# Reading a nanobody interface on YhcF

The surface this nanobody covers combines a short loop, the helix that follows it, a stretch near the N-terminus and a pair of strands. It belongs to YhcF, a GntR-family DNA-binding transcriptional regulator from Microbacteriaceae.

The target sequence: MLITVDPGARASLADQVAAQIRHAIARGEFRNGERLPSARELAAAVDVNMHTVLRAYAQLQDDGLIELRRGRGATVLRSGNASFDRLRSLVVELREQAETLGVPLDDLYAMIKGAR

The starting nanobody: QVQLQESGGGLVQAGGSLRLSCTTSGLDFSRTDMSWFRQAPGEEREFVGAISSRNGRTDYADSVKGRFTISRDNAKNTFYLQMNSLKTEDTAVYYCAAPRETGDDDFVVDDYWGQGTQVTVSS

Co-folded model of the target and the binder:
Amino acid sequence: MLITVDPGARASLADQVAAQIRHAIARGEFRNGERLPSARELAAAVDVNMHTVLRAYAQLQDDGLIELRRGRGATVLRSGNASFDRLRSLVVELREQAETLGVPLDDLYAMIKGAR
Amino acid sequence: QVQLQESGGGLVQAGGSLRLSCTTSGLDFSRTDMSWFRQAPGEEREFVGAISSRNGRTDYADSVKGRFTISRDNAKNTFYLQMNSLKTEDTAVYYCAAPRETGDDDFVVDDYWGQGTQVTVSS
Repeated sequence: MLITVDPGARASLADQVAAQIRHAIARGEFRNGERLPSARELAAAVDVNMHTVLRAYAQLQDDGLIELRRGRGATVLRSGNASFDRLRSLVVELREQAETLGVPLDDLYAMIKGAR
Repeated sequence: QVQLQESGGGLVQAGGSLRLSCTTSGLDFSRTDMSWFRQAPGEEREFVGAISSRNGRTDYADSVKGRFTISRDNAKNTFYLQMNSLKTEDTAVYYCAAPRETGDDDFVVDDYWGQGTQVTVSS
């Protein structure tokens, strides 16, 4: 997992770290129950304060994507992975229906952008 | 032993500025990640900002970003919080914090804390 931060961006460093981990979870980079790095390990790797990582992990827990346990670290929740698995399945189904109906990909993108 | 001492607090009108200092002893300051927290009466301590010892990267709570600036002086073992455009909501006791090893649980940070310095912002 490669995480980079932009200190000049509007988003806080914690928000940037959380977003990149959320993206990695969404891409299926973690198995259910897989441990994330410790706050110390990740802070060293990304070169940020440990509290920045702890704040990022707290956001991910609030989102239901990970669980934080004292003494056991941060782990990816099955329900978090399952939500993204479902999204991927819906995308496959959408593409299949668009192909069946002869809807060009560009028109499908427009339909998605217009959906509420 | 690790000692942290905050100073620079006081009474200031809204829109004003204060600079807080945190002096340290008993730790390797140049290799220590430092943080500022604050606590208003009846509330839990909240994160204000932090600095990485390795490259000086700073992180701030949304409520203070753009108004507060963290810096440090390794030669003086001193950690600073410059607070500008102060609001009444910034009224709190401000604490500096440094990491403390807590056995086998790297994920839970049990910081060393100073005694705090009171900042009061009047309208």

Every structure here is modelled, and each edit's effect is inferred by computation rather than measured. Numbering runs sequentially along each chain, not by an antibody scheme. Each mutant is built on, and compared with, the best design so far, called the reference.

## Around target N49 and the strands

Take A50S in CDR2 and F107Y in CDR3. Binder A50 rests against target N49, and F107 against target L54, L68 and G73. Does this mutant hold the target more tightly? Seemingly not; its predicted grip loosens. S50 still meets N49, but Y107 keeps only G73, and binder S52 loses its hydrogen bond to target D47. The leucines may disfavor the added hydroxyl, though either edit could be responsible.

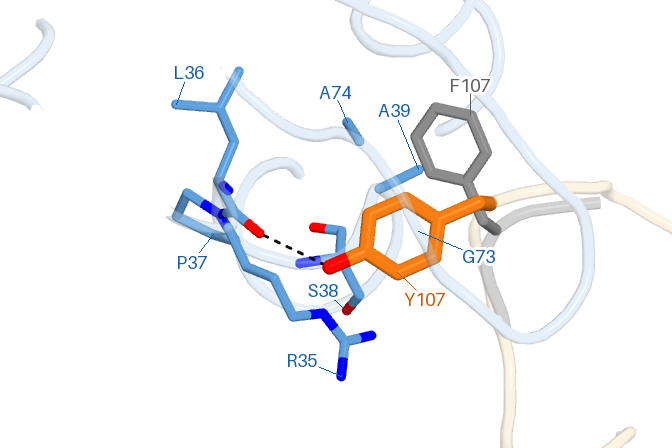
F107Y near target S38, A39 and G73, with the old side chain gray, the new one orange and target residues blue. These views use one predicted model apiece and draw its polar contacts as dashes; a bond that most other predictions lack is treated as absent in the text.

Now combine D59Y, F107I and V108D. In CDR2, D59 hydrogen-bonds to target T52 and the L13 backbone, and forms a salt bridge with target R55. Binder F107 lies on the leucines, and V108 against target R70. The effect on binding? It is predicted to suffer badly. The model cannot place this mutant reliably; losing the aspartate's polar network is one possible cause.

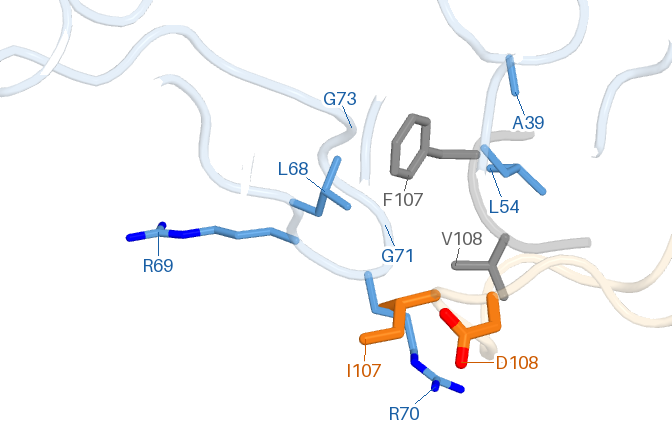
F107I and V108D near target L54, L68 and R70, with the mutant laid onto the earlier pose.

Binder M34, in CDR1, bonds through its backbone to target N49, which A50 also touches. With M34W and A50T, how would the binder fare? Likely worse than the reference. Both contacts survive and binder D59 gains a bond to the target A14 backbone, but the bond from binder S52 to target D47 disappears. The extra bulk may shift CDR2.

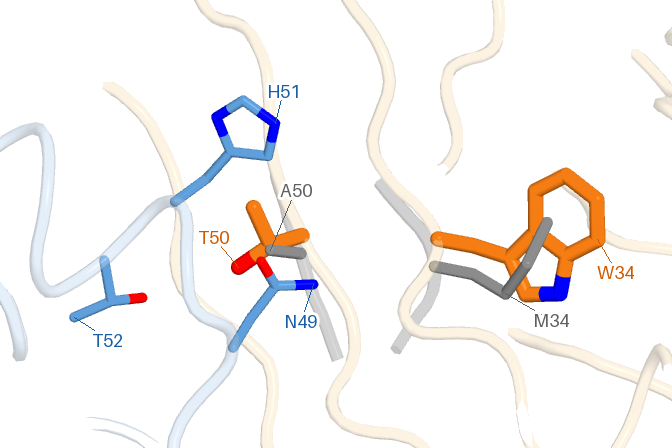
A50T and M34W near target N49, H51 and T52.

## The CDR2 face and its neighbors

D33N neutralizes a CDR1 residue lying against target N49, while D59Y replaces the partner of target L13, T52 and R55. Your verdict? Strongly unfavorable; predicted binding plunges. No dependable pose emerges, and suspicion falls on D59Y, shared with the earlier triple mutant.

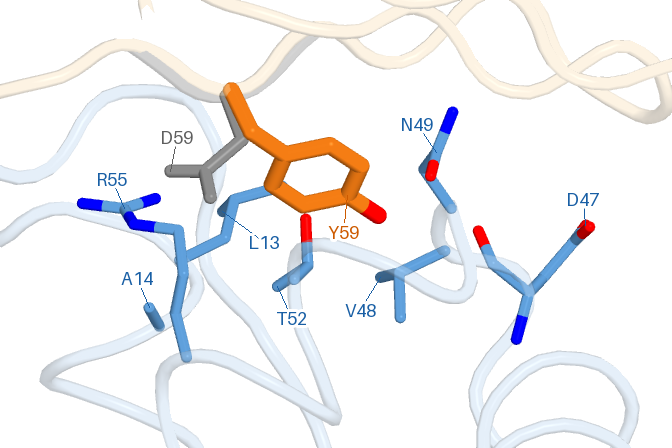
D59Y near target L13, T52 and R55, with the mutant laid onto the earlier pose.

R54S, N55G and F107G all shrink side chains. Binder R54 bonds to the target A44 backbone, N55 to target D47, and F107 covers the leucines. Does the mutant hold on more tightly? Seemingly not; the modelled grip stays similar. S54 bonds to D47, G55 lets go, and G107 only grazes its old partners. New contacts, including one from the binder R100 backbone to target R40, may compensate.

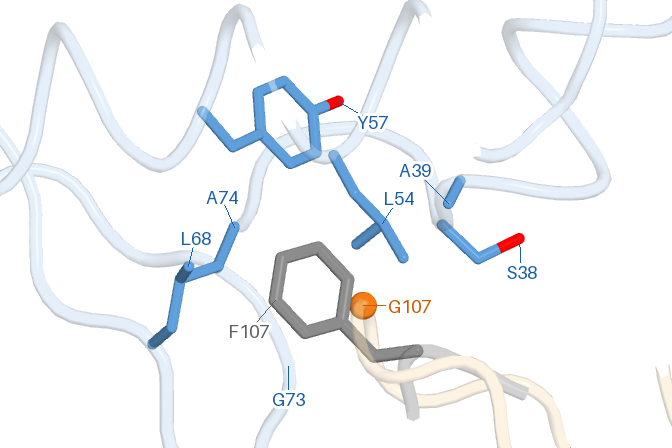
F107G near target L54, L68 and G73.

D59G removes the side chain facing target T52 and R55, and P99I replaces a CDR3 proline resting on target M50. What happens to binding? The prediction is a steep decline. The placement becomes uncertain, perhaps because glycine cannot replace the carboxylate, although losing proline could also reshape CDR3.

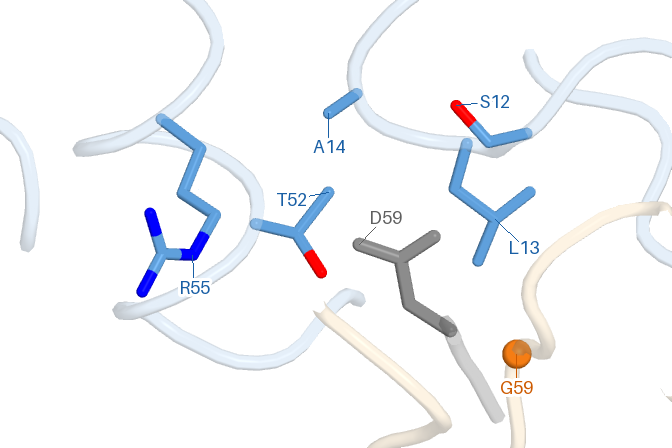
D59G near target L13, T52 and R55.

Binder R57 lies against target V5 and P7 and bonds to the V46 backbone. Were it changed by R57N, how would the binder fare? Likely better, and this mutant becomes the reference. N57 bonds to the target D47 backbone, while binder R54 gains bonds to the backbones of target A43 and V48. A shorter amide may let CDR2 settle against this loop.

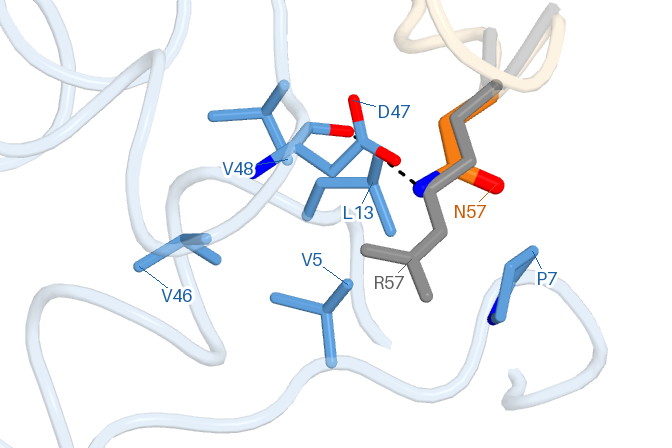
R57N near target P7, V46 and D47.

N57W replaces that partner of target D47, and D59V the partner of target T52 and R55. How would you judge the pair? Very unfavorable; expected binding drops sharply. With no trustworthy pose, we can only infer that hydrophobic side chains poorly replace one or both polar ones.

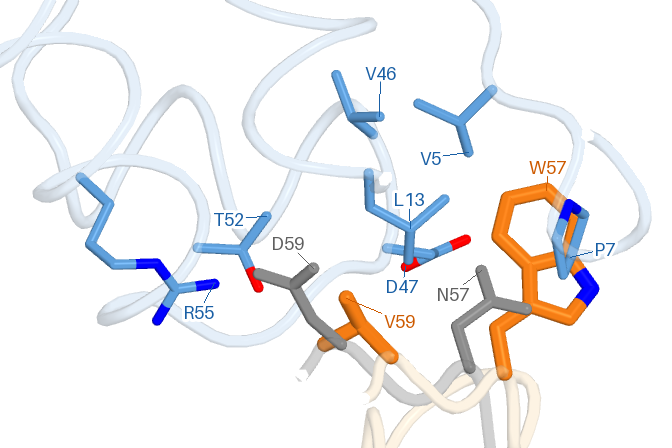
D59V and N57W near target D47, T52 and R55.

Consider I51S with D59F. Binder I51 bonds through its backbone to target N49, and D59 holds target L13, T52 and R55. Is the grip tighter? Seemingly not; it is predicted to be far looser. The binder finds no convincing position. Phenylalanine cannot form the salt bridge, and serine might also disturb the nanobody's own packing.

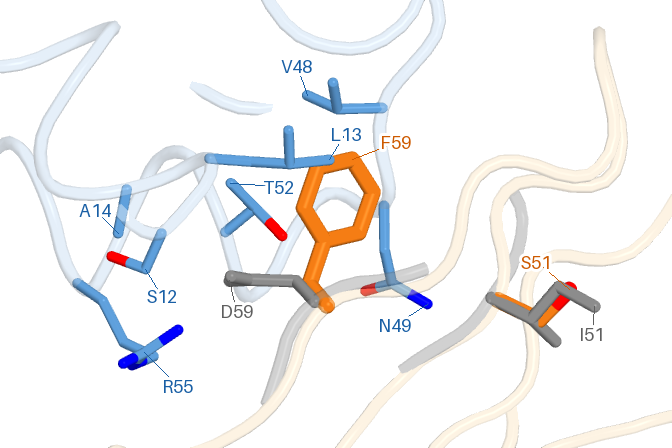
D59F and I51S near target N49, T52 and R55, with the mutant laid onto the earlier pose.

Next come D59L, G103A and F107L. Binder D59 has its usual partners, G103 brushes target R40, and F107 lies along target L68, R69 and R70 in this model. And binding? Severely impaired, by prediction. Again the pose is unresolved. Leucine roughly matches aspartate's shape without its charge, suggesting that polarity matters, though the other edits cloud that inference.

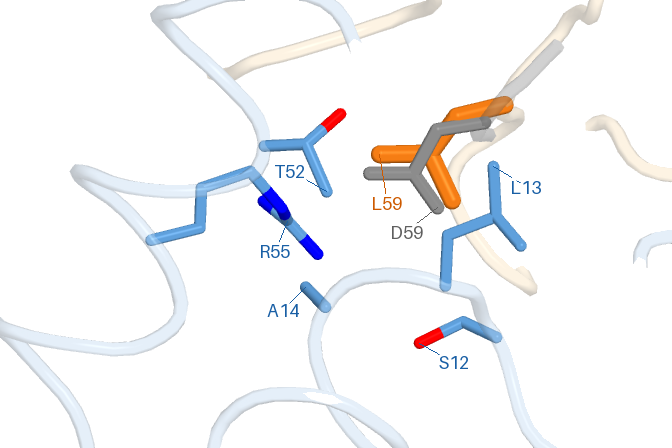
D59L near target L13, T52 and R55.

N57Q lengthens the binder amide that bonds to the target D47 backbone. How would it compare? Likely worse than the reference. Q57 loses that bond and touches target P7 instead, as arginine did. Since this edit stands alone, it suggests that reach matters as well as chemistry.

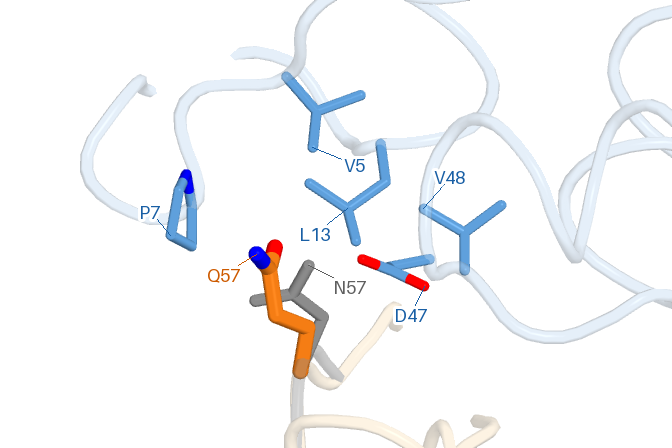
N57Q near target P7 and D47.

## CDR3 and the surrounding contacts

Try S53R with D106S. Binder S53 has no lasting contact, while D106 forms a salt bridge with target R35 and touches S38 and G73. Your verdict? Favorable; predicted binding rises, and both edits carry forward. R53 only skims target D47 and M50, and S106 makes no stable contact. Binder R54 and N55 gain backbone bonds to target D47, but R54 loses other bonds, so the contacts do not clearly explain the gain.

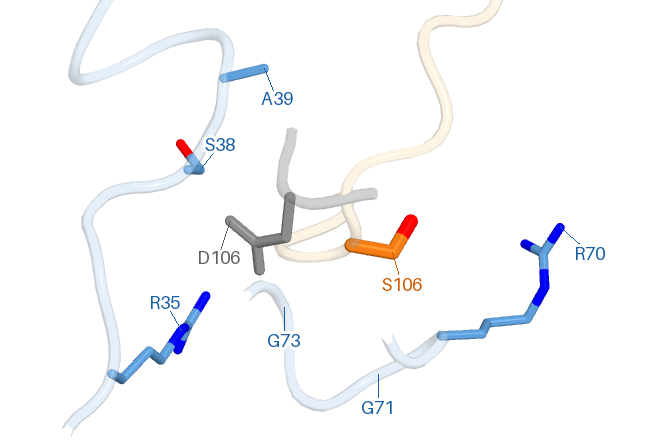
D106S near target R35, S38 and G73.

Now make D33E, F107M and D111E. Binder D33 touches target N49 and bonds to the M50 backbone, F107 is modelled on target L54, L68 and G73, and D111 bonds to target H51. Does this mutant hold on more tightly? Seemingly yes, by prediction, making it the new reference. E33 adds a bond to N49 and packing on M50, E111 adds packing on H51, and M107 follows L68, R69 and R70. Longer acids may reach their partners more comfortably, but no edit can be credited alone.

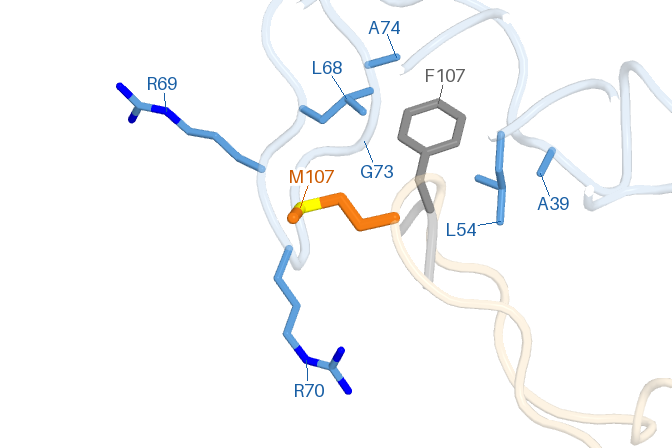
F107M near target L68, R69 and R70.

Binder S106 now touches target G73, and S106D restores the aspartate. Any effect on binding? Essentially none is predicted, so the reference stands. The salt bridge to target R35 returns, its benefit perhaps offset by the cost of shedding water. This hints that S53R mattered more in the earlier pair, although the background has changed.

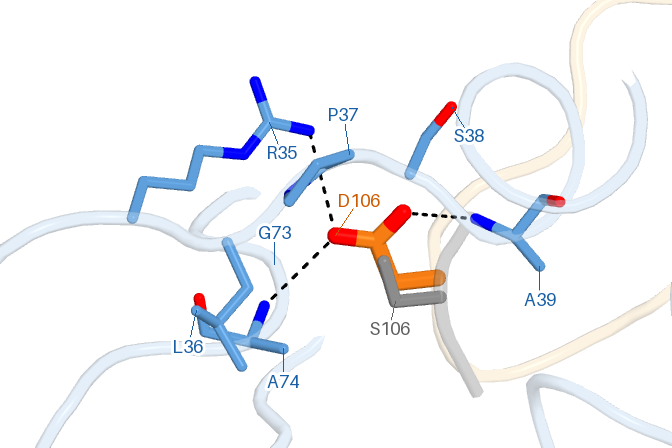
S106D near target R35, S38 and G73.

Pair S106D with M107N, replacing the binder's contacts with target G73 and L68 through R70. How would this fare? Likely on par with the reference, which stays. D106 forms a salt bridge with target R40, and N107 bonds to the target A39 backbone. Binder E33 loses its bond to target N49 and P99 leaves target M50, so gains and losses may cancel.

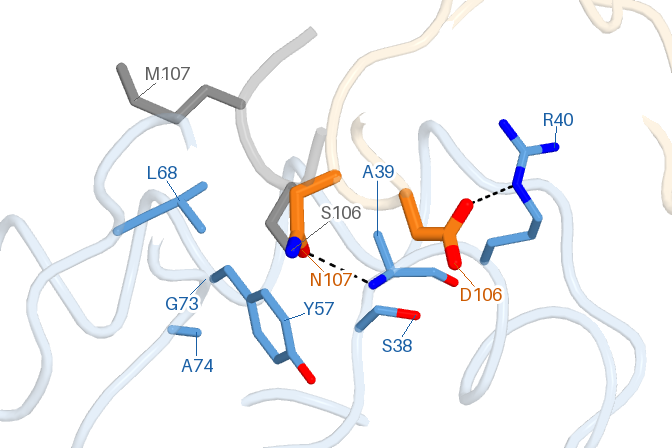
M107N and S106D near target A39, R40 and L68, with the old binder laid onto the new pose.

## Beside the target's D47 loop

Take S35D and N55L. Binder S35 lightly touches target N49 and H51, while N55 bonds to target D47. What is your verdict? Strongly unfavorable; computed binding falls a long way. Yet D35 bonds to both N49 and H51, and L55 keeps a backbone bond to D47. Binder R54 loses its bond to target A44. Burying a charge may cost more than the new bonds repay, or leucine may sit poorly against an acid.

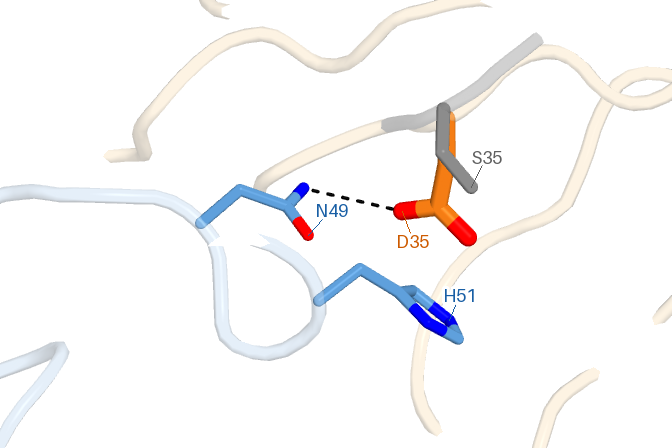
S35D near target N49 and H51.

Consider S52D and R100Y. Binder S52 bonds to the side chain and backbone of target D47, and the R100 backbone bonds to target R40. Is the hold tighter? Seemingly not; the predicted grip loosens. Y100 keeps its backbone bond, but D52 loses serine's bonds and brings a negative charge close to D47. Repulsion is the likeliest explanation, though the edits are not separated.

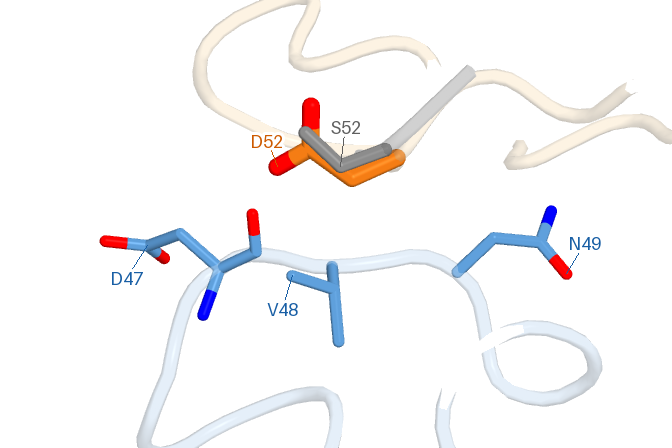
S52D near target D47, V48 and N49.

## What this surface asks of a binder

The best design carries D33E, S53R, R57N, D106S, F107M and D111E. It has a confidently modelled interface and is predicted to bind far better than the start.

Its sequence: QVQLQESGGGLVQAGGSLRLSCTTSGLDFSRTEMSWFRQAPGEEREFVGAISRRNGNTDYADSVKGRFTISRDNAKNTFYLQMNSLKTEDTAVYYCAAPRETGDDSMVVDEYWGQGTQVTVSS

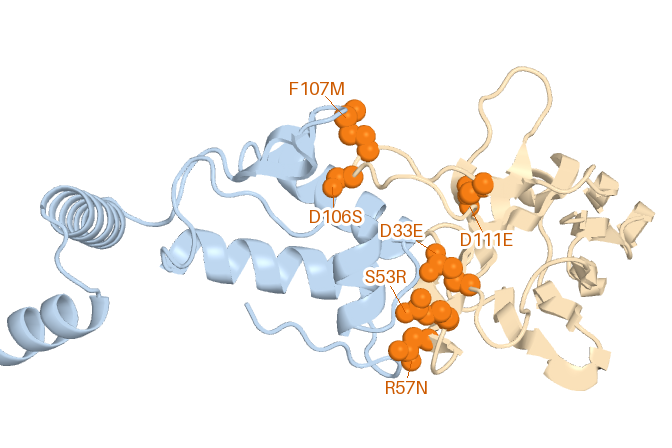
The final complex, with the target pale blue, the binder pale orange and side chains that differ from the start as orange spheres.

The predictions favor keeping binder D59 against target L13, T52 and R55. Every mutant replacing it loses a reliable pose, although each carries other edits too. Around target D47, they favor small, neutral hydrogen-bonding residues: S52 and especially N57, which outperforms arginine and glutamine. Glutamates at binder 33 and 111, introduced together with M107, appear to suit target N49, M50 and H51, while framework F37 and F47 pack against H51.

Binder positions 106 and 107 seem more forgiving, and an added salt bridge from 106 brings no predicted gain. The results caution against acids at binder 35 or 52, leucine at 55 and extra bulk at 34 or 50, though each of these warnings rests on combined edits.